User: The target is integration host factor subunit beta, from Verrucomicrobiota.

Target sequence: MPNITKRELAAQIADELNRNGRNLNQLDIVEILQVIVREVTRSLASGKHVMLRNFGVFHIHHSKAKIGRNPKDPAKIVPIPSRPVVKFRPGKELKESMANSNIRRLPVKRMSKSAKKSPAK

Starting binder: SIIEAIQEQFEKQAEKFFKKLNKKSGIKTLEDLVEAAFDNPDETMALMNSVLAEQLEEEDNGEANFGAGIILFVATIIAAIAASKKKKH

Predicted structure:
């Protein structure tokens, strides 16, 4: 039917791939990453934020265009164009998942110490 | 174009992200990350969260760059798929 949602289409594609190629190889997953990047990039390029439910938000802004000058020749103007900048802001659910992982409770320095026992003096 | 600028931004940031992963774990490529996420989903996600946390600390606003966000999303999906398949076995 013509009213399929984007989520429903993605689910149909995933089910089709799993049925036909039960062993997804790494090349198939690289292609999936490329599709994700392309679709997120297209939406951001149109000026939209991209919200991924239970994960976070990708947002785009444009840096201010500005005028630079060469210190050795200050009379020469060097235009610095506005450029797109994409940032990712983790959502509440992802932040809670990160807090529930052992990362916040396991210092990196302690990992190296537990891997080797220091000899006694 | 805007699309090309965003794509270039992703490619540069993804390269830097995998360099950090390589230092911590020996994961050099997306394929390595996928294999790790399938084999050890909890350990892989802890590693990914560690790299994300470092980037969030570099940015005062609690934001990460585009590359880190996308790669984390892909790893999260793969780890979820791996966890689901283990429950069926």
């Amino acid at each position: 039917m013509p009213n399929i949602t984007k989520r429903e289409l993605a689910a149909q594609i995933a089910d089709e791939l799993n049925r036909n190629g039960r062993n997804l190889n790494q090349l198939d997953i690289v292609e999936i990453l490329q599709v994700i990047v392309r679709e997120v990039t297209r939406s951001l390029a149109s000026g939209k934020h991209v919200m991924l439910r239970n994960f976070g938000v990708f947002h785009i802004h444009h840096s201010k265009a500005k005028i630079g000058r060469n210190p050795k020749d200050p009379a020469k103007i060097v235009p610095i164009p506005s450029r797109p900048v994409v940032k990712f802001r983790p959502g509440k659910e992802l932040k809670e998942s990160m807090a529930n992982s052992n990362i916040r409770r396991l210092p990196v320095k302690r990992m190296s110490k537990s891997a080797k026992k220091s000899p006694a003096k | 174009s805007i699309i090309e600028a965003i794509q270039e931004q992703f490619e540069k940031q993804a390269e830097k992200f995998f360099k950090k992963l390589n230092k911590k774990s020996g994961i050099k490529t997306l394929e390595d990350l996928v294999e790790a996420a399938f084999d050890n989903p909890d350990e892989t996600m802890a590693l990914m969260n560690s790299v994300l946390a470092e980037q969030l600390e570099e940015e005062d606003n609690g934001e990460a760059n585009f590359g880190a966000g996308i790669i984390l999303f892909v790893a999260t999906i793969i780890a979820a798929i791996a966890a689901s398949k283990k429950k069926k076995h």

Advisor: Every structure and binding change here is a computational prediction, not an observation.

User: In the first round, binder Ile6, in helix 1, packs against target Thr41, Leu44, Ala45, Ile60 and Val86. If I introduce p.Ile6Val, does binding go down?

Advisor: Yes, predicted binding drops sharply, so the starting design remains the baseline. Valine reaches only Thr41 and Val86. Being one carbon shorter, it probably leaves this largely hydrophobic pocket underfilled.

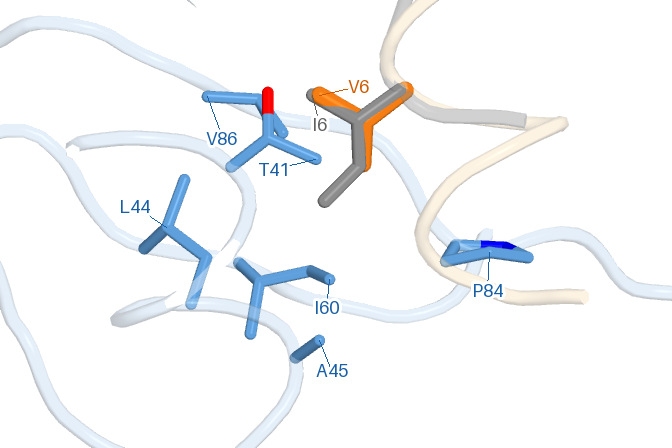
Binder mutation p.Ile6Val near target Thr41, Leu44, Ala45, Ile60 and Val86, with the old side chain gray, the new one orange and target residues blue. These views use one predicted model apiece and draw its polar contacts as dashes; the text goes by what most predictions agree on, which may be fewer bonds.

User: Binder Ser50, in helix 3, grazes target Ile103. True or false: relative to the baseline, p.Ser50Glu would favor binding.

Advisor: False; predicted binding is essentially unaffected, and the baseline stands. Glutamate finds no lasting partner, and binder Glu31 loses its packing on target Gln26. Position 50 seems too peripheral to matter much.

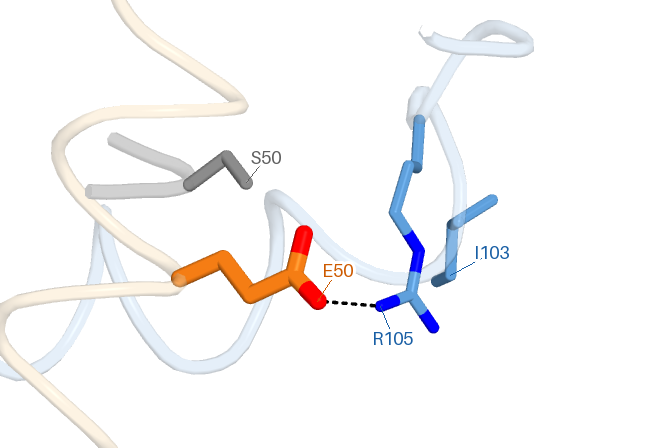
Binder mutation p.Ser50Glu near target Ile103 and Arg105.

User: Binder Glu63, in the loop before helix 4, hydrogen-bonds to target His59 and rests against Lys87. Does p.Glu63Gln do anything to binding at all?

Advisor: Yes, it greatly weakens predicted binding and is discarded. The variant cannot be placed reliably on the target. Glutamine keeps the length but loses the negative charge, which probably suits this basic patch.

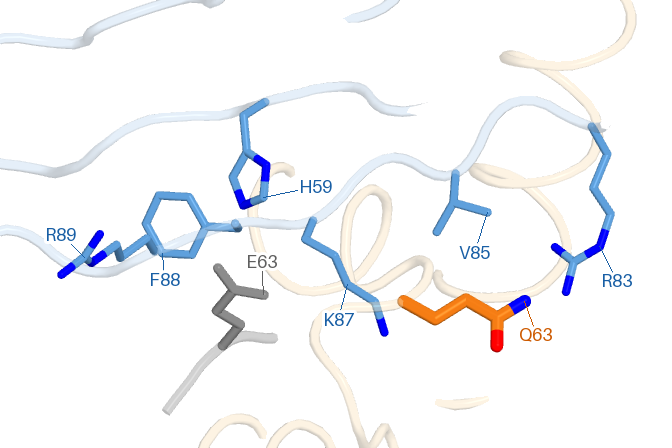
Binder mutation p.Glu63Gln, laid onto the baseline pose, near target His59, Lys87 and Arg89.

User: Binder Val74, in helix 4, packs against target Leu33. Would the p.Val74Gln variant lose grip on the target?

Advisor: No, its predicted grip tightens, and it becomes the baseline. Glutamine still packs on Leu33 and also hydrogen-bonds to its backbone, which valine's side chain cannot do.

The binder shifts as well. Its Glu31 trades packing for a backbone hydrogen bond with target Gln26, its Val34 reaches Gln26, and its Ile77 meets Leu33, while its Ile3 leaves Thr41 and its Ile78 leaves Ile29. The gain may reflect both glutamine's new bond and this repositioning.

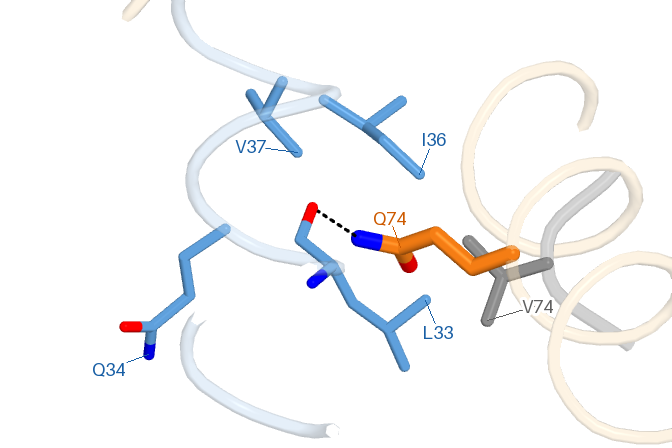
Binder mutation p.Val74Gln near target Leu33, Gln34, Ile36 and Val37.

User: Binder Asn65, in the loop before helix 4, only brushes target Val86, Lys87 and Phe88. Does binding get worse or better with p.Asn65Ile?

Advisor: Much worse, the prediction says, so Asn65 stays. Isoleucine packs on Phe88, but the binder moves: its Ala5 leaves target Pro84, and its Asn49 and Leu52 leave Met98. New contacts from binder Leu72 to Met98 and Ile81 to Ile29 apparently don't compensate. The loop may need a backbone shape that asparagine adopts more easily than branched isoleucine.

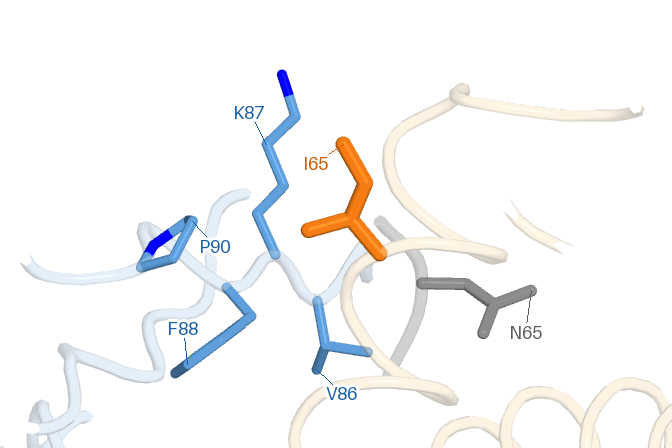
Binder mutation p.Asn65Ile near target Val86, Lys87, Phe88 and Pro90.

User: Binder Glu35, in helix 2, makes slight contact with target Gln26. Would you keep p.Glu35Arg or drop it?

Advisor: Either way; predicted binding hardly shifts, so the baseline keeps Glu35. Arginine makes no stable contact, and binder Glu31 loses its hydrogen bond with Gln26. Tolerating a charge reversal suggests that position 35 contributes little.

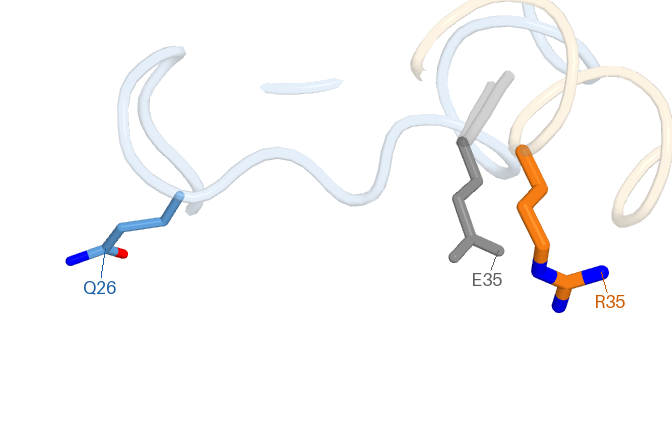
Binder mutation p.Glu35Arg near target Gln26.

User: Binder Ala5, in helix 1, sits against target Pro84. If I introduce p.Ala5Val, does binding go down?

Advisor: No, predicted binding holds steady, and the baseline is unchanged. Valine touches the same proline and nothing new, so its extra bulk probably has no pocket to fill.

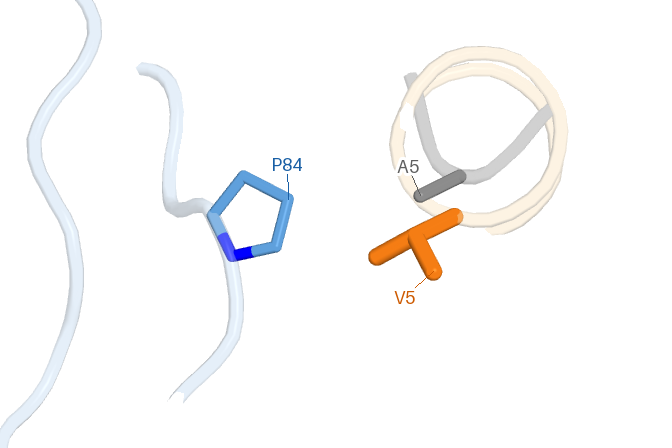
Binder mutation p.Ala5Val near target Pro84.

User: In the current baseline, binder Glu63 hydrogen-bonds to target His59, packs on Lys87 and Arg89, and forms a salt bridge with Arg89. True or false: p.Glu63Asp would favor binding.

Advisor: False; it strongly disfavors predicted binding and is dropped. No dependable pose emerges. Aspartate keeps the charge but is shorter. Taken with the glutamine result, this suggests the site needs both a negative charge and glutamate's reach.

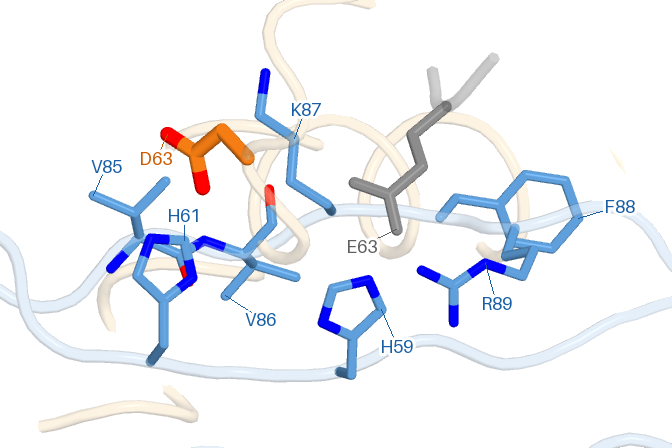
Binder mutation p.Glu63Asp, laid onto the baseline pose, near target His59, Lys87 and Arg89.

User: Binder Phe73, in helix 4, nestles against target Lys6, Ile36, Leu52 and Phe55. Does p.Phe73Asp do anything to binding?

Advisor: Yes, it weakens predicted binding severely, so Phe73 stays. The binding pose becomes uncertain. Aspartate removes a large ring and puts a charge among mostly nonpolar side chains, a likely cost even with Lys6 nearby.

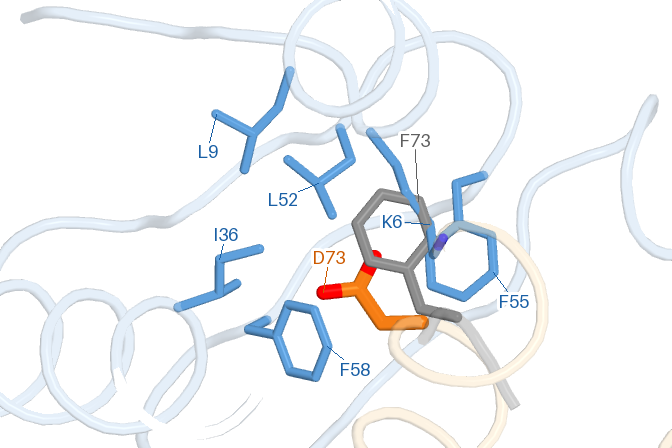
Binder mutation p.Phe73Asp near target Lys6, Ile36, Leu52 and Phe55.

User: Phe73 has those same partners, and binder Thr76, a turn further along, grazes target Lys6 and Phe55. Would a variant with p.Phe73Met and p.Thr76Ile lose grip?

Advisor: Yes, its predicted grip loosens greatly, and neither mutation is kept. Methionine holds target Leu52 and Phe55 but loses Lys6 and Ile36, while Ile76 packs on Lys6 and Phe55.

The pose shifts. Binder Glu35 and Phe38 gain target Gln26, and Ile77 gains Ile36, but binder Leu52 leaves Met98, Leu56 leaves Pro90, and Glu31 loses its hydrogen bond. Removing the ring could explain both results at position 73, though Ile76 may share the blame here.

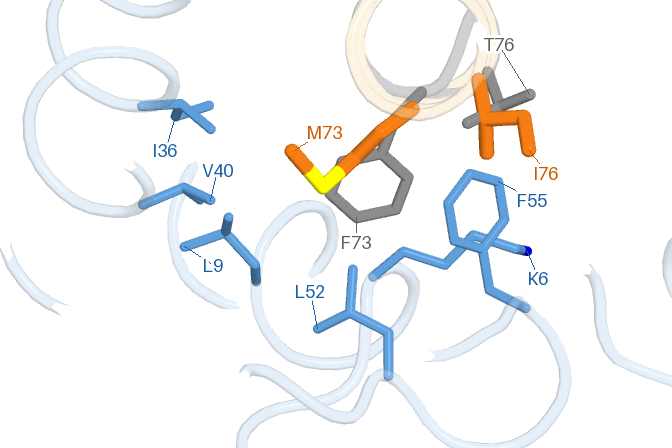
Binder mutations p.Phe73Met and p.Thr76Ile near target Lys6, Ile36, Leu52 and Phe55.

User: Binder Leu56, in helix 3, packs on target Pro90 and Met98, while Gln74 packs on Leu33 and bonds to its backbone. Is binding worse or better with p.Leu56Glu plus p.Gln74Asn?

Advisor: Far worse in the prediction, so both are discarded. The variant has no trustworthy pose. Glutamate brings charge to a nonpolar patch, and asparagine may be too short to reach the Leu33 backbone. Either or both could be responsible.

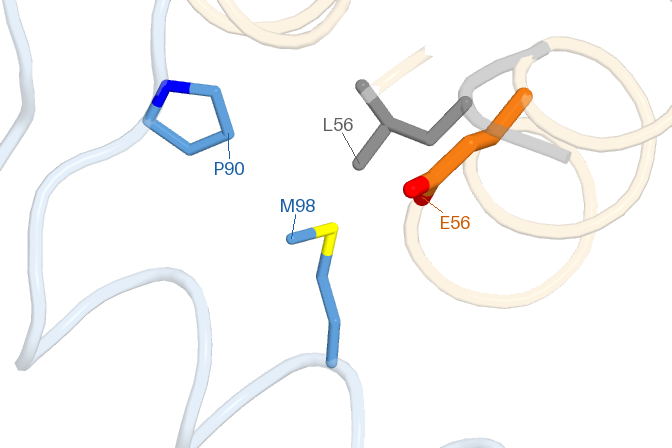
Binder mutation p.Leu56Glu, laid onto the baseline pose, near target Pro90 and Met98.

User: In helix 2, binder Glu31 has a backbone hydrogen bond with target Gln26 and packs on Val30, while Glu35 skims Gln26. Would you keep or drop p.Glu31Met with p.Glu35Leu?

Advisor: Either way; modelled binding is about the same, and the baseline stands. Met31 packs on target Gln26, Leu27 and Val30 without the hydrogen bond, Leu35 packs on Gln26, and binder Ile6 picks up Pro84. The added contacts may be too exposed to help.

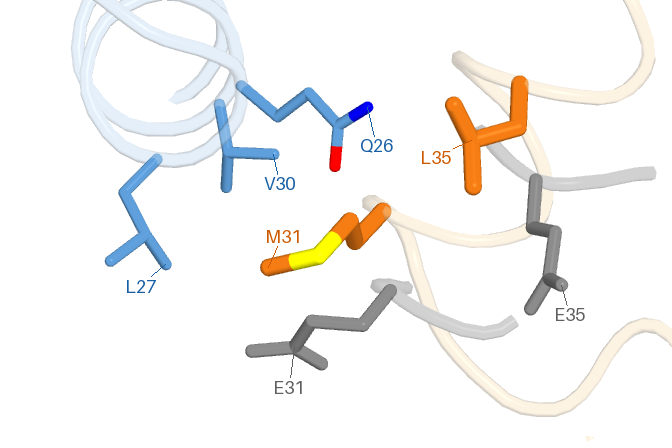
Binder mutations p.Glu31Met and p.Glu35Leu near target Gln26, Leu27 and Val30.

User: Binder Glu54, in helix 3, lightly touches target Arg105. If I introduce p.Glu54Val, does binding go down?

Advisor: No, computed binding holds level, and the baseline keeps Glu54. Valine has no steady partner, though binder Ile6 again reaches target Pro84. The opposite charges of Glu54 and Arg105 apparently contribute little.

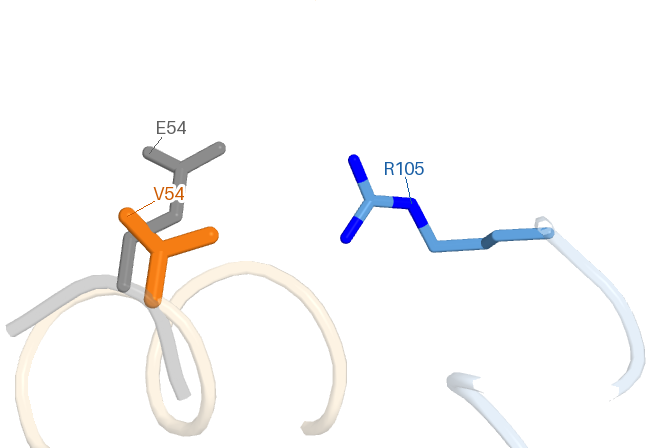
Binder mutation p.Glu54Val near target Arg105.

User: In helix 4, binder Ile70 packs on target Val40 and Phe58, and Leu72 on Phe55 and Leu94. True or false: p.Ile70Met with p.Leu72Val would favor binding.

Advisor: True; predicted binding improves, and both mutations join Gln74 in the baseline. Met70 keeps Val40 and Phe58 and adds target Val37. Val72 keeps only Phe55, but binder Leu52 now reaches Leu94. Binder Glu31 loses its hydrogen bond with Gln26.

Flexible methionine may fit the hydrophobic surface better, and valine may make room for binder Leu52. Neither mutation appears alone, so the credit belongs to the pair.

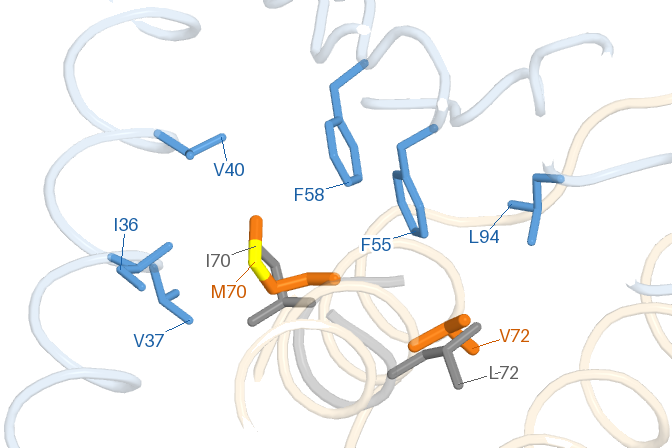
Binder mutations p.Ile70Met and p.Leu72Val near target Val37, Val40, Phe55, Phe58 and Leu94.

User: Binder Asp60, in a loop, has no regular target contact, and Ala80, in helix 4, brushes target Arg7 and Ala10. Does p.Asp60Glu with p.Ala80Thr do anything to binding?

Advisor: Not really; the pair is predicted to be neutral and isn't carried forward. Neither new side chain settles against the target, although binder Ala64 gains packing on Phe88. Both positions probably lie outside the main interface.

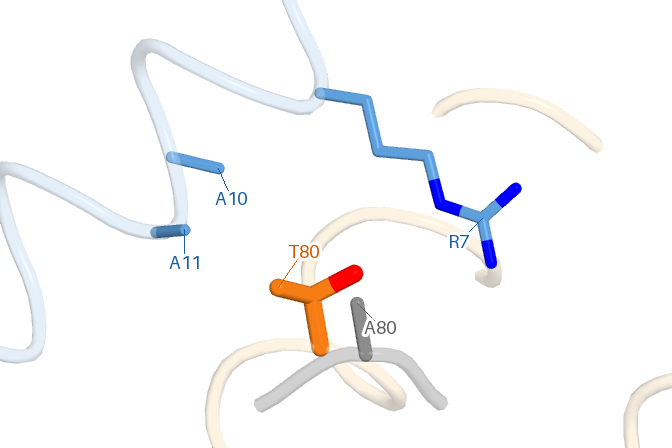
Binder mutation p.Ala80Thr near target Arg7, Ala10 and Ala11.

User: Binder Ala5 still rests on target Pro84. Would the p.Ala5Glu variant lose grip?

Advisor: No, its expected grip stays about the same, and Ala5 remains. Glutamate packs on Pro84 just as alanine and valine do. The position seems exposed enough to accept either bulk or charge.

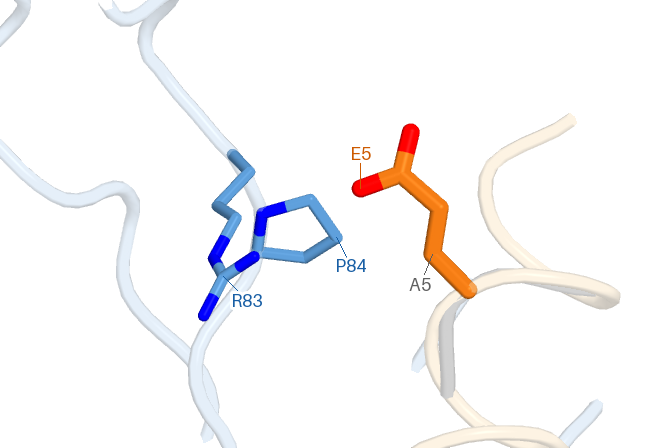
Binder mutation p.Ala5Glu near target Arg83 and Pro84.

User: Binder Asn49, in helix 3, packs on target Ser97 and Met98 and hydrogen-bonds to Ser101, while Ala80 grazes Arg7 and Ala10. Is binding worse or better with p.Asn49Leu plus p.Ala80Thr?

Advisor: Most likely neither, going by the prediction, so the baseline stands. Leu49 packs on Ser97, Met98 and Ser101, and Thr80 again lacks a steady partner. Extra packing may offset the lost hydrogen bond.

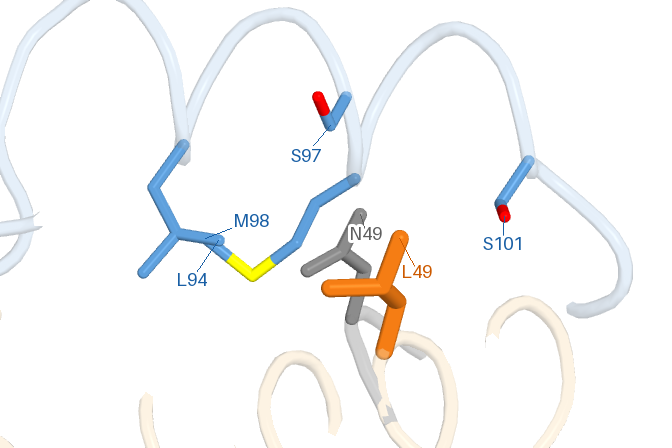
Binder mutation p.Asn49Leu near target Leu94, Ser97, Met98 and Ser101.

User: Which design is best overall?

Advisor: The one carrying p.Ile70Met, p.Leu72Val and p.Val74Gln. It is predicted to bind better than the starting design, and its interface is modelled with confidence.

Final binder: SIIEAIQEQFEKQAEKFFKKLNKKSGIKTLEDLVEAAFDNPDETMALMNSVLAEQLEEEDNGEANFGAGMIVFQATIIAAIAASKKKKH

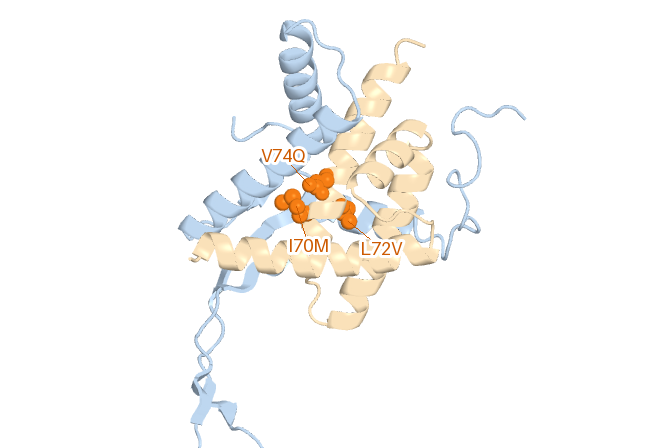
The final complex, with the target pale blue, the binder pale orange and side chains that differ from the start as orange spheres.

User: What does this target want from a binder?

Advisor: The predictions favor well-fitted nonpolar side chains with a few precisely placed polar groups. Binder position 6 suits isoleucine, filling the pocket around target Leu44, Ile60 and Val86. Position 73 suits an aromatic ring against target Ile36, Leu52 and Phe55. Met70 and Val72 are favored as a pair along target Val37, Val40, Phe58 and Phe55.

Among polar groups, the predictions favor glutamate at 63, reaching target His59 and Arg89, and glutamine at 74, bonding to the Leu33 backbone. Binder Phe66 packing and the hydrogen bonds from Gln9 and Ala64 to the target's strand also persist, though their importance is untested.

Binder positions 5, 31, 35, 49, 50, 54, 60 and 80 tolerate the mutations tried, without predicted gain. The predictions argue against shortening Ile6, shortening or neutralizing Glu63, putting isoleucine at 65, and placing charge in the nonpolar site at 73 or, less certainly, at 56.